How do you grip a protein surface where greasy side chains sit among polar loops and exposed backbone? A binder has to cover the oily parts without leaving polar groups stranded away from water. The target here is CcdB, a type II toxin-antitoxin system toxin from Providencia, and the binder is an 80-residue minibinder.

Target sequence: MQFIVYEYKRASHYKMFVDVQSDIVDTPGRRMVIPLIESHKLSEKVSHSLFPVVNINGNDYRVMTTELTSVAETVMGDISADIIADTDSIKNAINLMFWGV

Starting binder: HLTPEEEAQLELEEELGEALEEFMREASPAFHKALAKFDEAEARGGSDEESDEINAEMFREIAKARARYHRKVAEIYARQ

Predicted complex (target, then binder):
Amino acid sequence: MQFIVYEYKRASHYKMFVDVQSDIVDTPGRRMVIPLIESHKLSEKVSHSLFPVVNINGNDYRVMTTELTSVAETVMGDISADIIADTDSIKNAINLMFWGV
Amino acid sequence: HLTPEEEAQLELEEELGEALEEFMREASPAFHKALAKFDEAEARGGSDEESDEINAEMFREIAKARARYHRKVAEIYARQ
Repeated sequence: MQFIVYEYKRASHYKMFVDVQSDIVDTPGRRMVIPLIESHKLSEKVSHSLFPVVNINGNDYRVMTTELTSVAETVMGDISADIIADTDSIKNAINLMFWGV
Repeated sequence: HLTPEEEAQLELEEELGEALEEFMREASPAFHKALAKFDEAEARGGSDEESDEINAEMFREIAKARARYHRKVAEIYARQ
């Protein structure tokens, strides 16, 4: 579901990911997602416009926009958060990546 | 059994997906190159100006990949 954060079912380099696929797009068995990494693992100097900060359960994460990918629904684990409040910053990062604005 | 129209739509979606995947394969290395440069700059106390340059280079590399992606998408639609 769009803007829902899931944990990976298997061990992963990333802890969580956010589903960014439009709910009106049907891709059976797969979702477009952006992985999340703990904010302290990246330099604070890395662009915040392309890699926004989101807060999940009291911890800050970076939205790894250049790592957008397709995943099988079978690797989507437990729901960790709903980040609908961060919709604009995530959409702006996607627009910046794909359109430069 | 797919109609000709349904087959054409699936082919279009596959080509667009391949173009997207190619873009992502070019954008991710641009970020990782920038990340390595940030680590080097932090180790020697690099300036904010240096950080701005690292980000700007990453954005230029992504812009080149973006231009290729949009050209490919335009070519895909032109063949319909």

The binder presents two helices to the target, and every change below is made in the binder. All structures and effects come from a structure prediction model, so real binding may differ.

## Positions 20, 30 and 38

What happens to binding with Leu20 to Phe, Ala30 to Ile and Phe38 to Met? It is predicted to fall sharply, so the starting design stays.

All three sit in the first helix. Phe20 adds the target's Met32 and Leu68 to an existing contact with Phe98, position 30 still has no steady partner, and Met38 lies against target Lys45 and Val46 as Phe did. These contacts don't explain the drop.

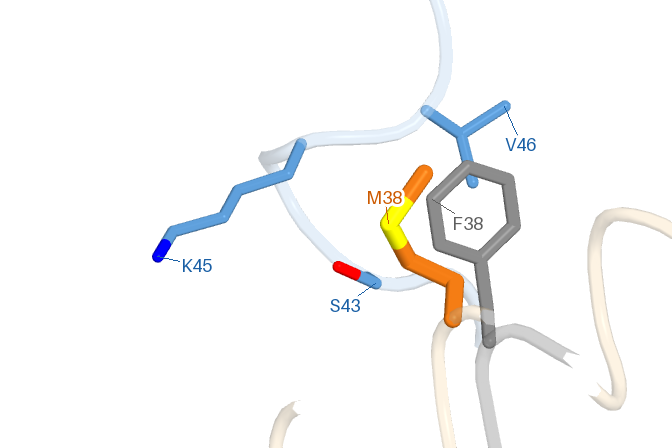
Phe38 to Met near target Ser43, Lys45 and Val46, with the old side chain gray, the new one orange and the target's residues blue. Throughout, dashed lines are the polar contacts of just the one model drawn; the text goes by what most predictions agree on, which may be fewer bonds.

## Positions 27, 35 and 42

Is a mutant with Ala27 to Gly, Leu35 to Met and Glu42 to Asp worth prioritizing? Yes: predicted binding rises, and it becomes the best design so far, carrying all three changes forward.

Glu42 only grazed target Ser43, whereas the shorter Asp hydrogen-bonds to it. Gly27 and Met35 keep their predecessors' contacts. The binder's Phe38 gains target Ser43, its Ile62 gains Met97, and its Gly46 backbone bonds to Lys45, which loses a salt bridge to binder Asp48. A closer fit to this target loop may help, though no change is tested alone.

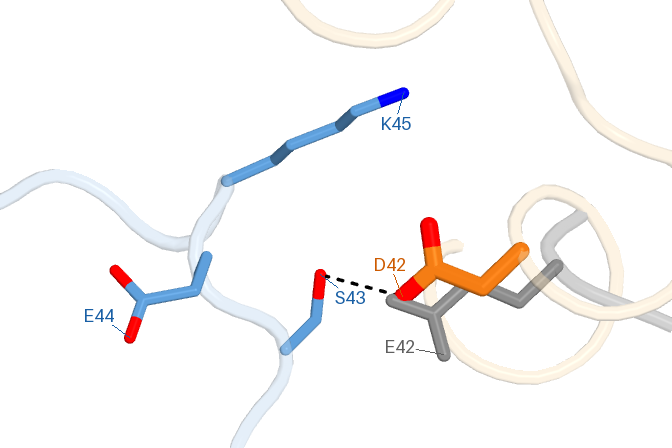
Glu42 to Asp beside target Ser43, Glu44 and Lys45.

## Positions 24, 32 and 47

Are Met24 to Val, His32 to Asn and Ser47 to Glu expected to increase affinity? No, a large decrease is expected.

Met24 spanned target Leu68 and Met97, but the short, branched Val reaches only Leu68, probably leaving greasy surface uncovered. Asn32 loses a faint touch on target Glu67, and binder position 47 still has no steady partner. The bonds from binder Asp42 and Gly46 also vanish.

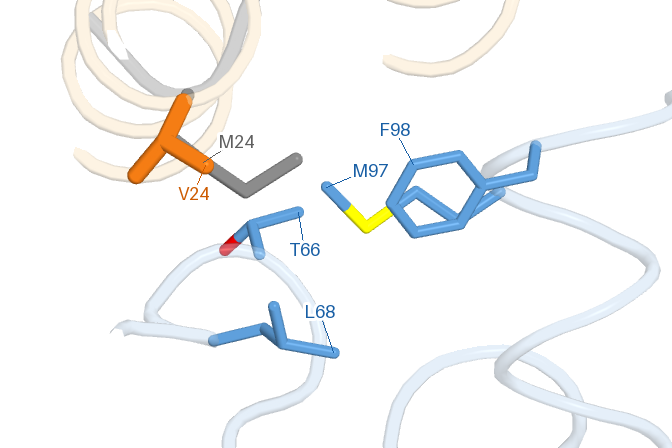
Met24 to Val near target Thr66, Leu68, Met97 and Phe98.

## Positions 35, 59 and 62

Do Met35 to Glu, Phe59 to His and Ile62 to Met weaken binding? Yes, considerably, in the prediction.

In the second helix, Phe59 rested on target Ser47, Leu50 and Leu96. His hydrogen-bonds to the serine but gives up Leu96. Met62 trades target Met97 for Thr66, and Glu35 puts a charge against target Leu42. Polar groups may be a poor exchange beside these leucines.

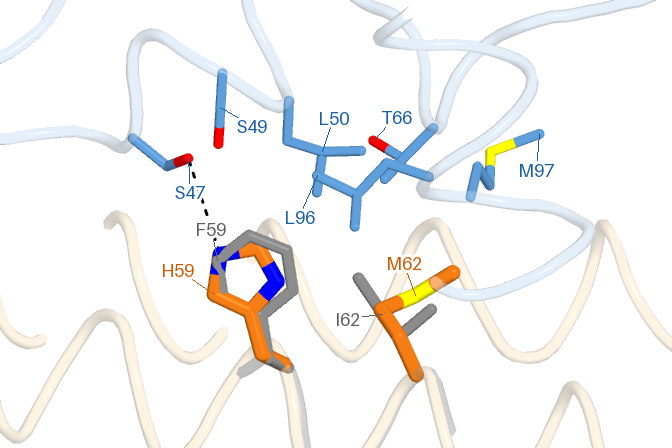
Phe59 to His and Ile62 to Met near target Ser47, Leu50, Thr66, Leu96 and Met97.

## Positions 23, 46 and 69

Tighter or looser after Phe23 to Leu, Gly46 to Trp and Tyr69 to Leu? Much looser, the model predicts.

Leu23 keeps target Met97 and Phe98, but Leu69 hardly reaches Phe98, so removing two rings plausibly thins its cover. In the binder's loop, Trp46 leans on target Lys45 in place of glycine's backbone hydrogen bond, and binder Asp42 loses its bond too.

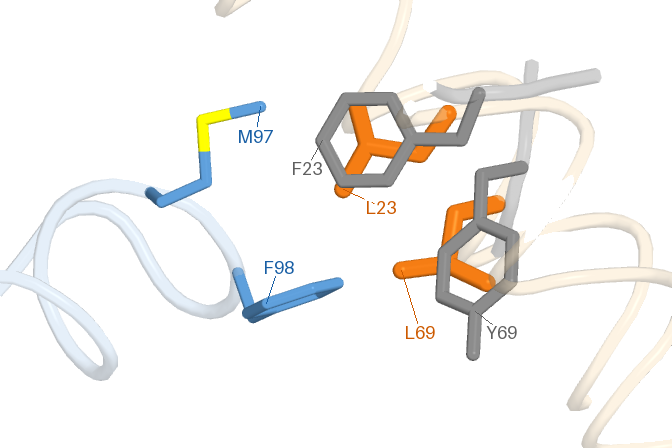
Phe23 to Leu and Tyr69 to Leu beside target Met97 and Phe98.

## Positions 42, 46 and 47

What would you anticipate from Asp42 to Glu, Gly46 to Ser and Ser47 to His? A steep decline in predicted binding.

The hydrogen bonds from binder positions 42 and 46 to target Ser43 and Lys45 both go, and His47 finds no steady partner. Binder Asp48 regains its salt bridge, apparently without compensating. Glycine may allow a turn that other residues make less easily.

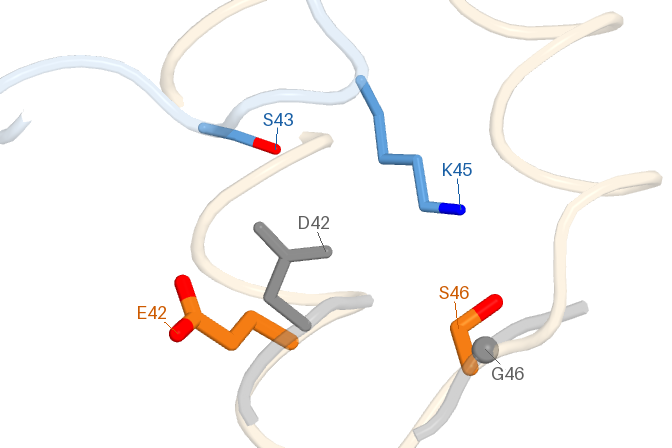
Asp42 to Glu and Gly46 to Ser near target Ser43 and Lys45.

## Positions 42, 59 and 69

How does binding respond to Asp42 to Glu, Phe59 to Tyr and Tyr69 to Leu? It is predicted to be badly impaired.

This time Glu42 keeps the bond to target Ser43, while Tyr59 holds both target leucines and hydrogen-bonds to Ser47. The cost may lie elsewhere: Leu69 again only brushes target Phe98, and binder Gly46 and Ile62 lose their contacts.

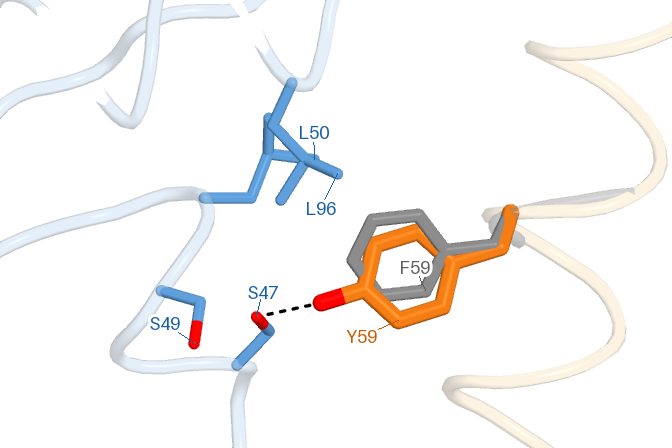
Phe59 to Tyr near target Ser47, Ser49, Leu50 and Leu96.

## Positions 24, 42 and 59

Should you put Met24 to Leu, Asp42 to Leu and Phe59 to Leu high on your list? No: predicted binding plunges, and the model cannot place the binder reliably.

Only the old contacts offer clues. Leucine cannot make Asp42's hydrogen bond to target Ser43, and may not match the reach of Met24 or Phe59 toward target Met97 and Leu96.

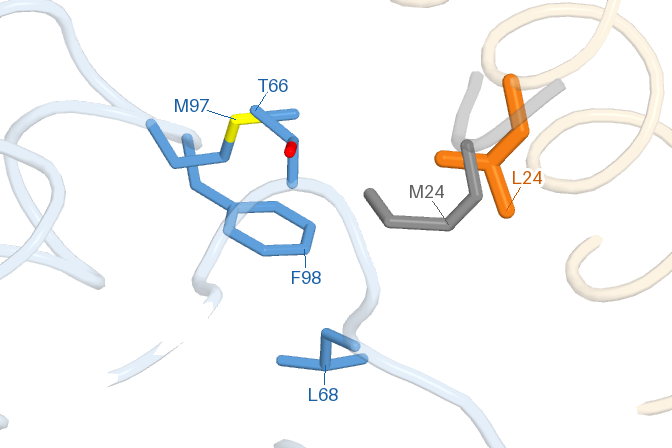
Met24 to Leu, laid onto the earlier design's pose, near target Thr66, Leu68, Met97 and Phe98.

## Positions 31, 48 and 59

Should affinity rise with Phe31 to Trp, Asp48 to Glu and Phe59 to His? No, a large fall is expected, with no trustworthy arrangement of the complex.

Phe31 nestled among target Leu42, Phe51, Met64 and Thr66, while Asp48 only skimmed Lys45. Enlarging one ring while making the other, at 59, more polar may unsettle both helices' footing.

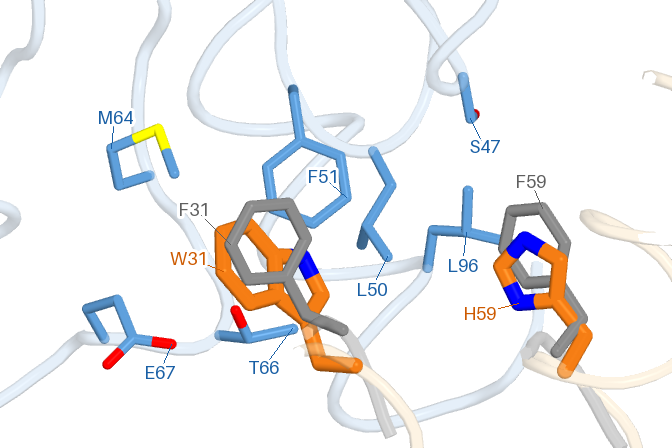
Phe31 to Trp and Phe59 to His, laid onto the earlier design's pose, near target Leu50, Phe51, Met64 and Leu96.

## Positions 28, 47 and 51

Do Ser28 to Arg, Ser47 to Glu and Ser51 to Gln loosen the grip? Yes, greatly, by prediction, and the binder's position becomes uncertain.

Ser28 hydrogen-bonded to target Glu67, Ser51 sat against target Lys45, and the binder's Ser47 had no steady partner. Arginine might seem a natural match for glutamate, but these spots may lack room for long side chains.

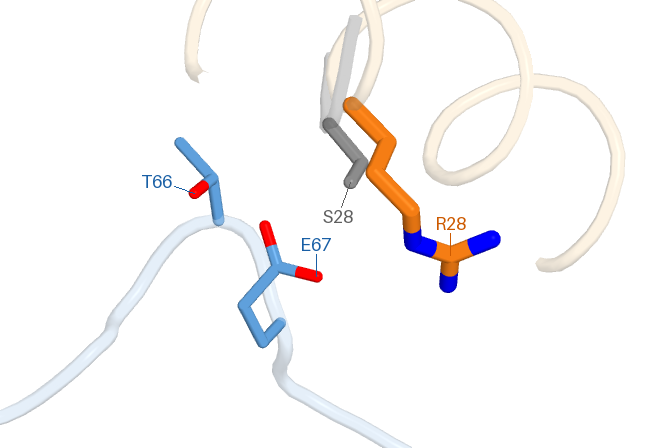
Ser28 to Arg, laid onto the earlier design's pose, beside target Thr66 and Glu67.

## Positions 31, 58 and 66

Is the complex tighter or looser with Phe31 to Glu, Met58 to Tyr and Arg66 to Asn? Far looser in the model, which finds no convincing fit.

Glu31 would bring charge into a greasy pocket, and Tyr58 adds bulk where Met met target Phe51. Asn is probably too short to replace Arg66, which bonded to the backbone of target Leu96 and Met97 while lying along Phe98 and Trp99.

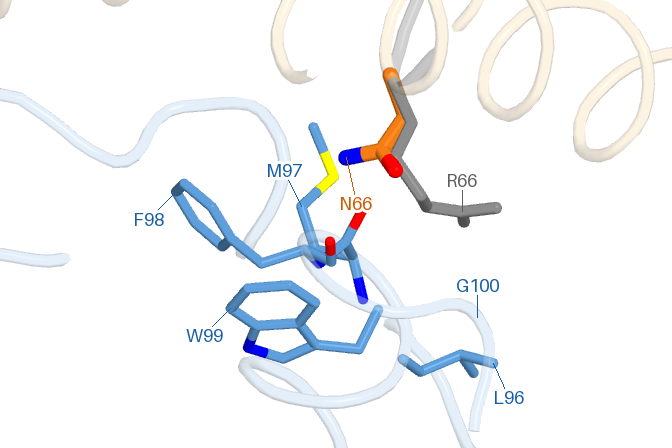
Arg66 to Asn, laid onto the earlier design's pose, near target Leu96 through Gly100.

## Positions 31, 42 and 46

If you tried Phe31 to Trp, Asp42 to Glu and Gly46 to Glu, what would you expect? A decline in predicted binding.

Trp31 keeps the old pocket and adds target Val46 and Glu67. Glu42 loses target Ser43, and Glu46 takes over that hydrogen bond while giving up the backbone bond to Lys45. Binder Ile62 also leaves target Met97. Touching more residues need not mean fitting better.

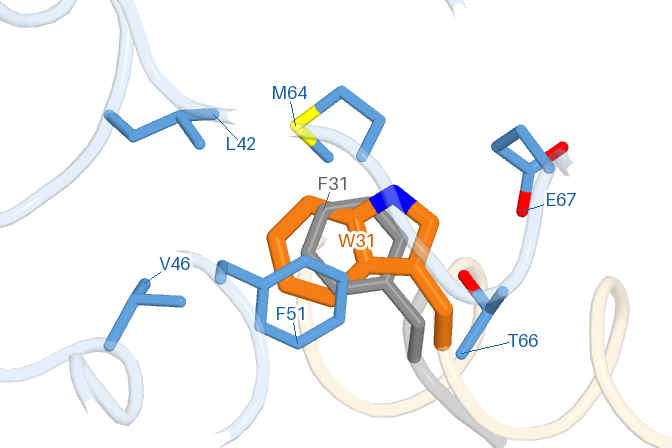
Phe31 to Trp among target Leu42, Val46, Phe51, Met64, Thr66 and Glu67.

## Positions 35, 38 and 39

What is the effect of Met35 to Gln, Phe38 to His and Asp39 to Val? Predicted binding improves, and this mutant, with all three changes, is now the best design so far.

Gln35 still covers target Leu42, adds Val46, and hydrogen-bonds to the backbone of Lys41 and Ser43. His38 retains the old ring's contacts and bonds to the backbone of target Lys45, although binder Gly46 loses its bond. Val39, replacing a residue with no steady partner, just brushes target Ser43. Satisfying exposed backbone while preserving packing is the likely benefit.

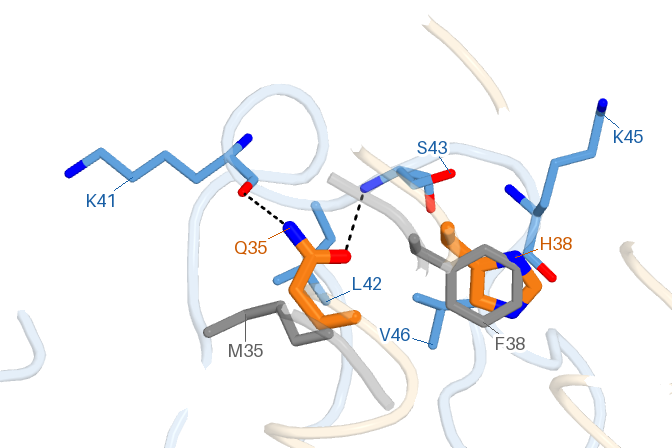
Phe38 to His and Met35 to Gln along target Lys41, Leu42, Ser43, Lys45 and Val46.

## Positions 35, 59 and 66

Do Gln35 to Arg, Phe59 to Leu and Arg66 to Leu deserve priority? No: modelled binding drops heavily, leaving no dependable structure.

Gln35 and Arg66 both bonded to target backbone. Arg35 has a different reach, Leu66 has no side-chain donor, and Leu59 offers the target's leucines less surface. Any of these could contribute.

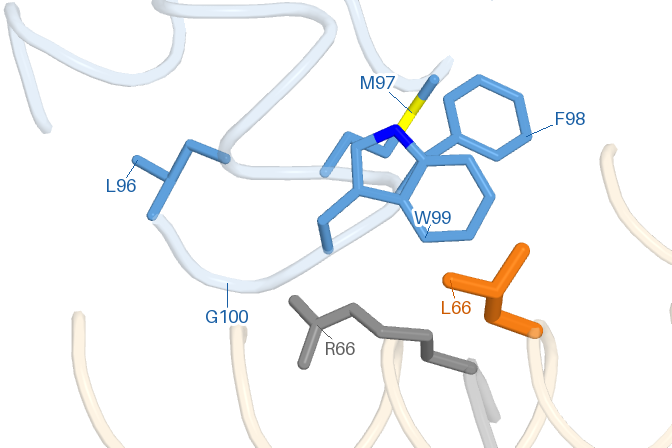
Arg66 to Leu near target Leu96 through Gly100.

## Positions 24, 38 and 59

Is higher affinity expected from Met24 to Ala, His38 to Phe and Phe59 to Leu? No, a decrease is expected.

Ala24 loses target Met97 and Phe98 and scarcely meets Leu68, while Leu59 only grazes target Leu50 and Leu96. Phe38 packs as His did but cannot bond to the backbone of target Lys45, and binder Gln35 loses its bond to Lys41. Both packing and hydrogen bonding seem to suffer.

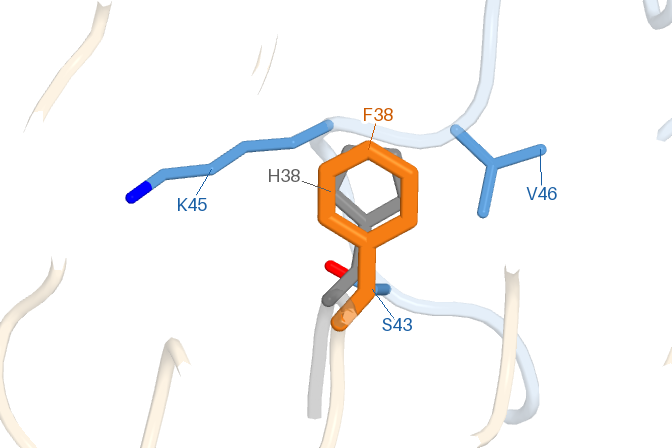
His38 to Phe beside target Ser43, Lys45 and Val46.

## Positions 42, 59 and 66

Do Asp42 to Ala, Phe59 to Val and Arg66 to Val weaken binding? Yes, severely, according to the model, which cannot settle on a placement.

These small nonpolar side chains cannot reproduce the hydrogen bonds to target Ser43, Leu96 and Met97, and Val59 probably falls short of the target's leucines.

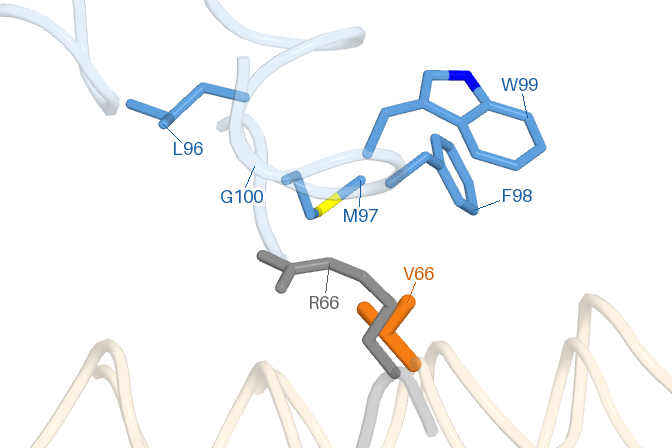
Arg66 to Val near target Leu96 through Gly100.

## What this target wants

The best design overall differs from the start by Ala27 to Gly, Leu35 to Gln, Phe38 to His, Asp39 to Val and Glu42 to Asp. It is predicted to bind better, with a confidently modelled interface.

Final binder: HLTPEEEAQLELEEELGEALEEFMREGSPAFHKAQAKHVEADARGGSDEESDEINAEMFREIAKARARYHRKVAEIYARQ

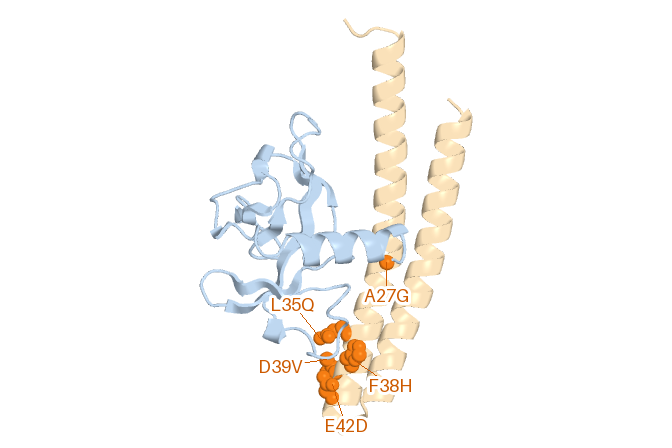
The final complex, with the target pale blue, the binder pale orange and side chains that differ from the start as orange spheres.

The changes came in groups, so individual preferences are inferences. The predictions favor full-sized hydrophobic side chains on the greasy patches: binder Phe31 in the pocket around target Phe51, Phe59 on target Leu50 and Leu96, and Leu20, Phe23, Met24 and Tyr69 around target Phe98.

Where target backbone is exposed, they favor side chains that both pack and hydrogen-bond: binder Gln35 and His38 along target Lys41 to Lys45, and Arg66 and His70 along target Leu96 to Trp99. Binder Ser28, Asp42 and Asn55 add further hydrogen bonds, and glycine is preferred at 46.

The predictions discourage shrinking the hydrophobic anchors, putting charge against greasy surface, removing the arginine at 66, or giving up close packing for an extra hydrogen bond.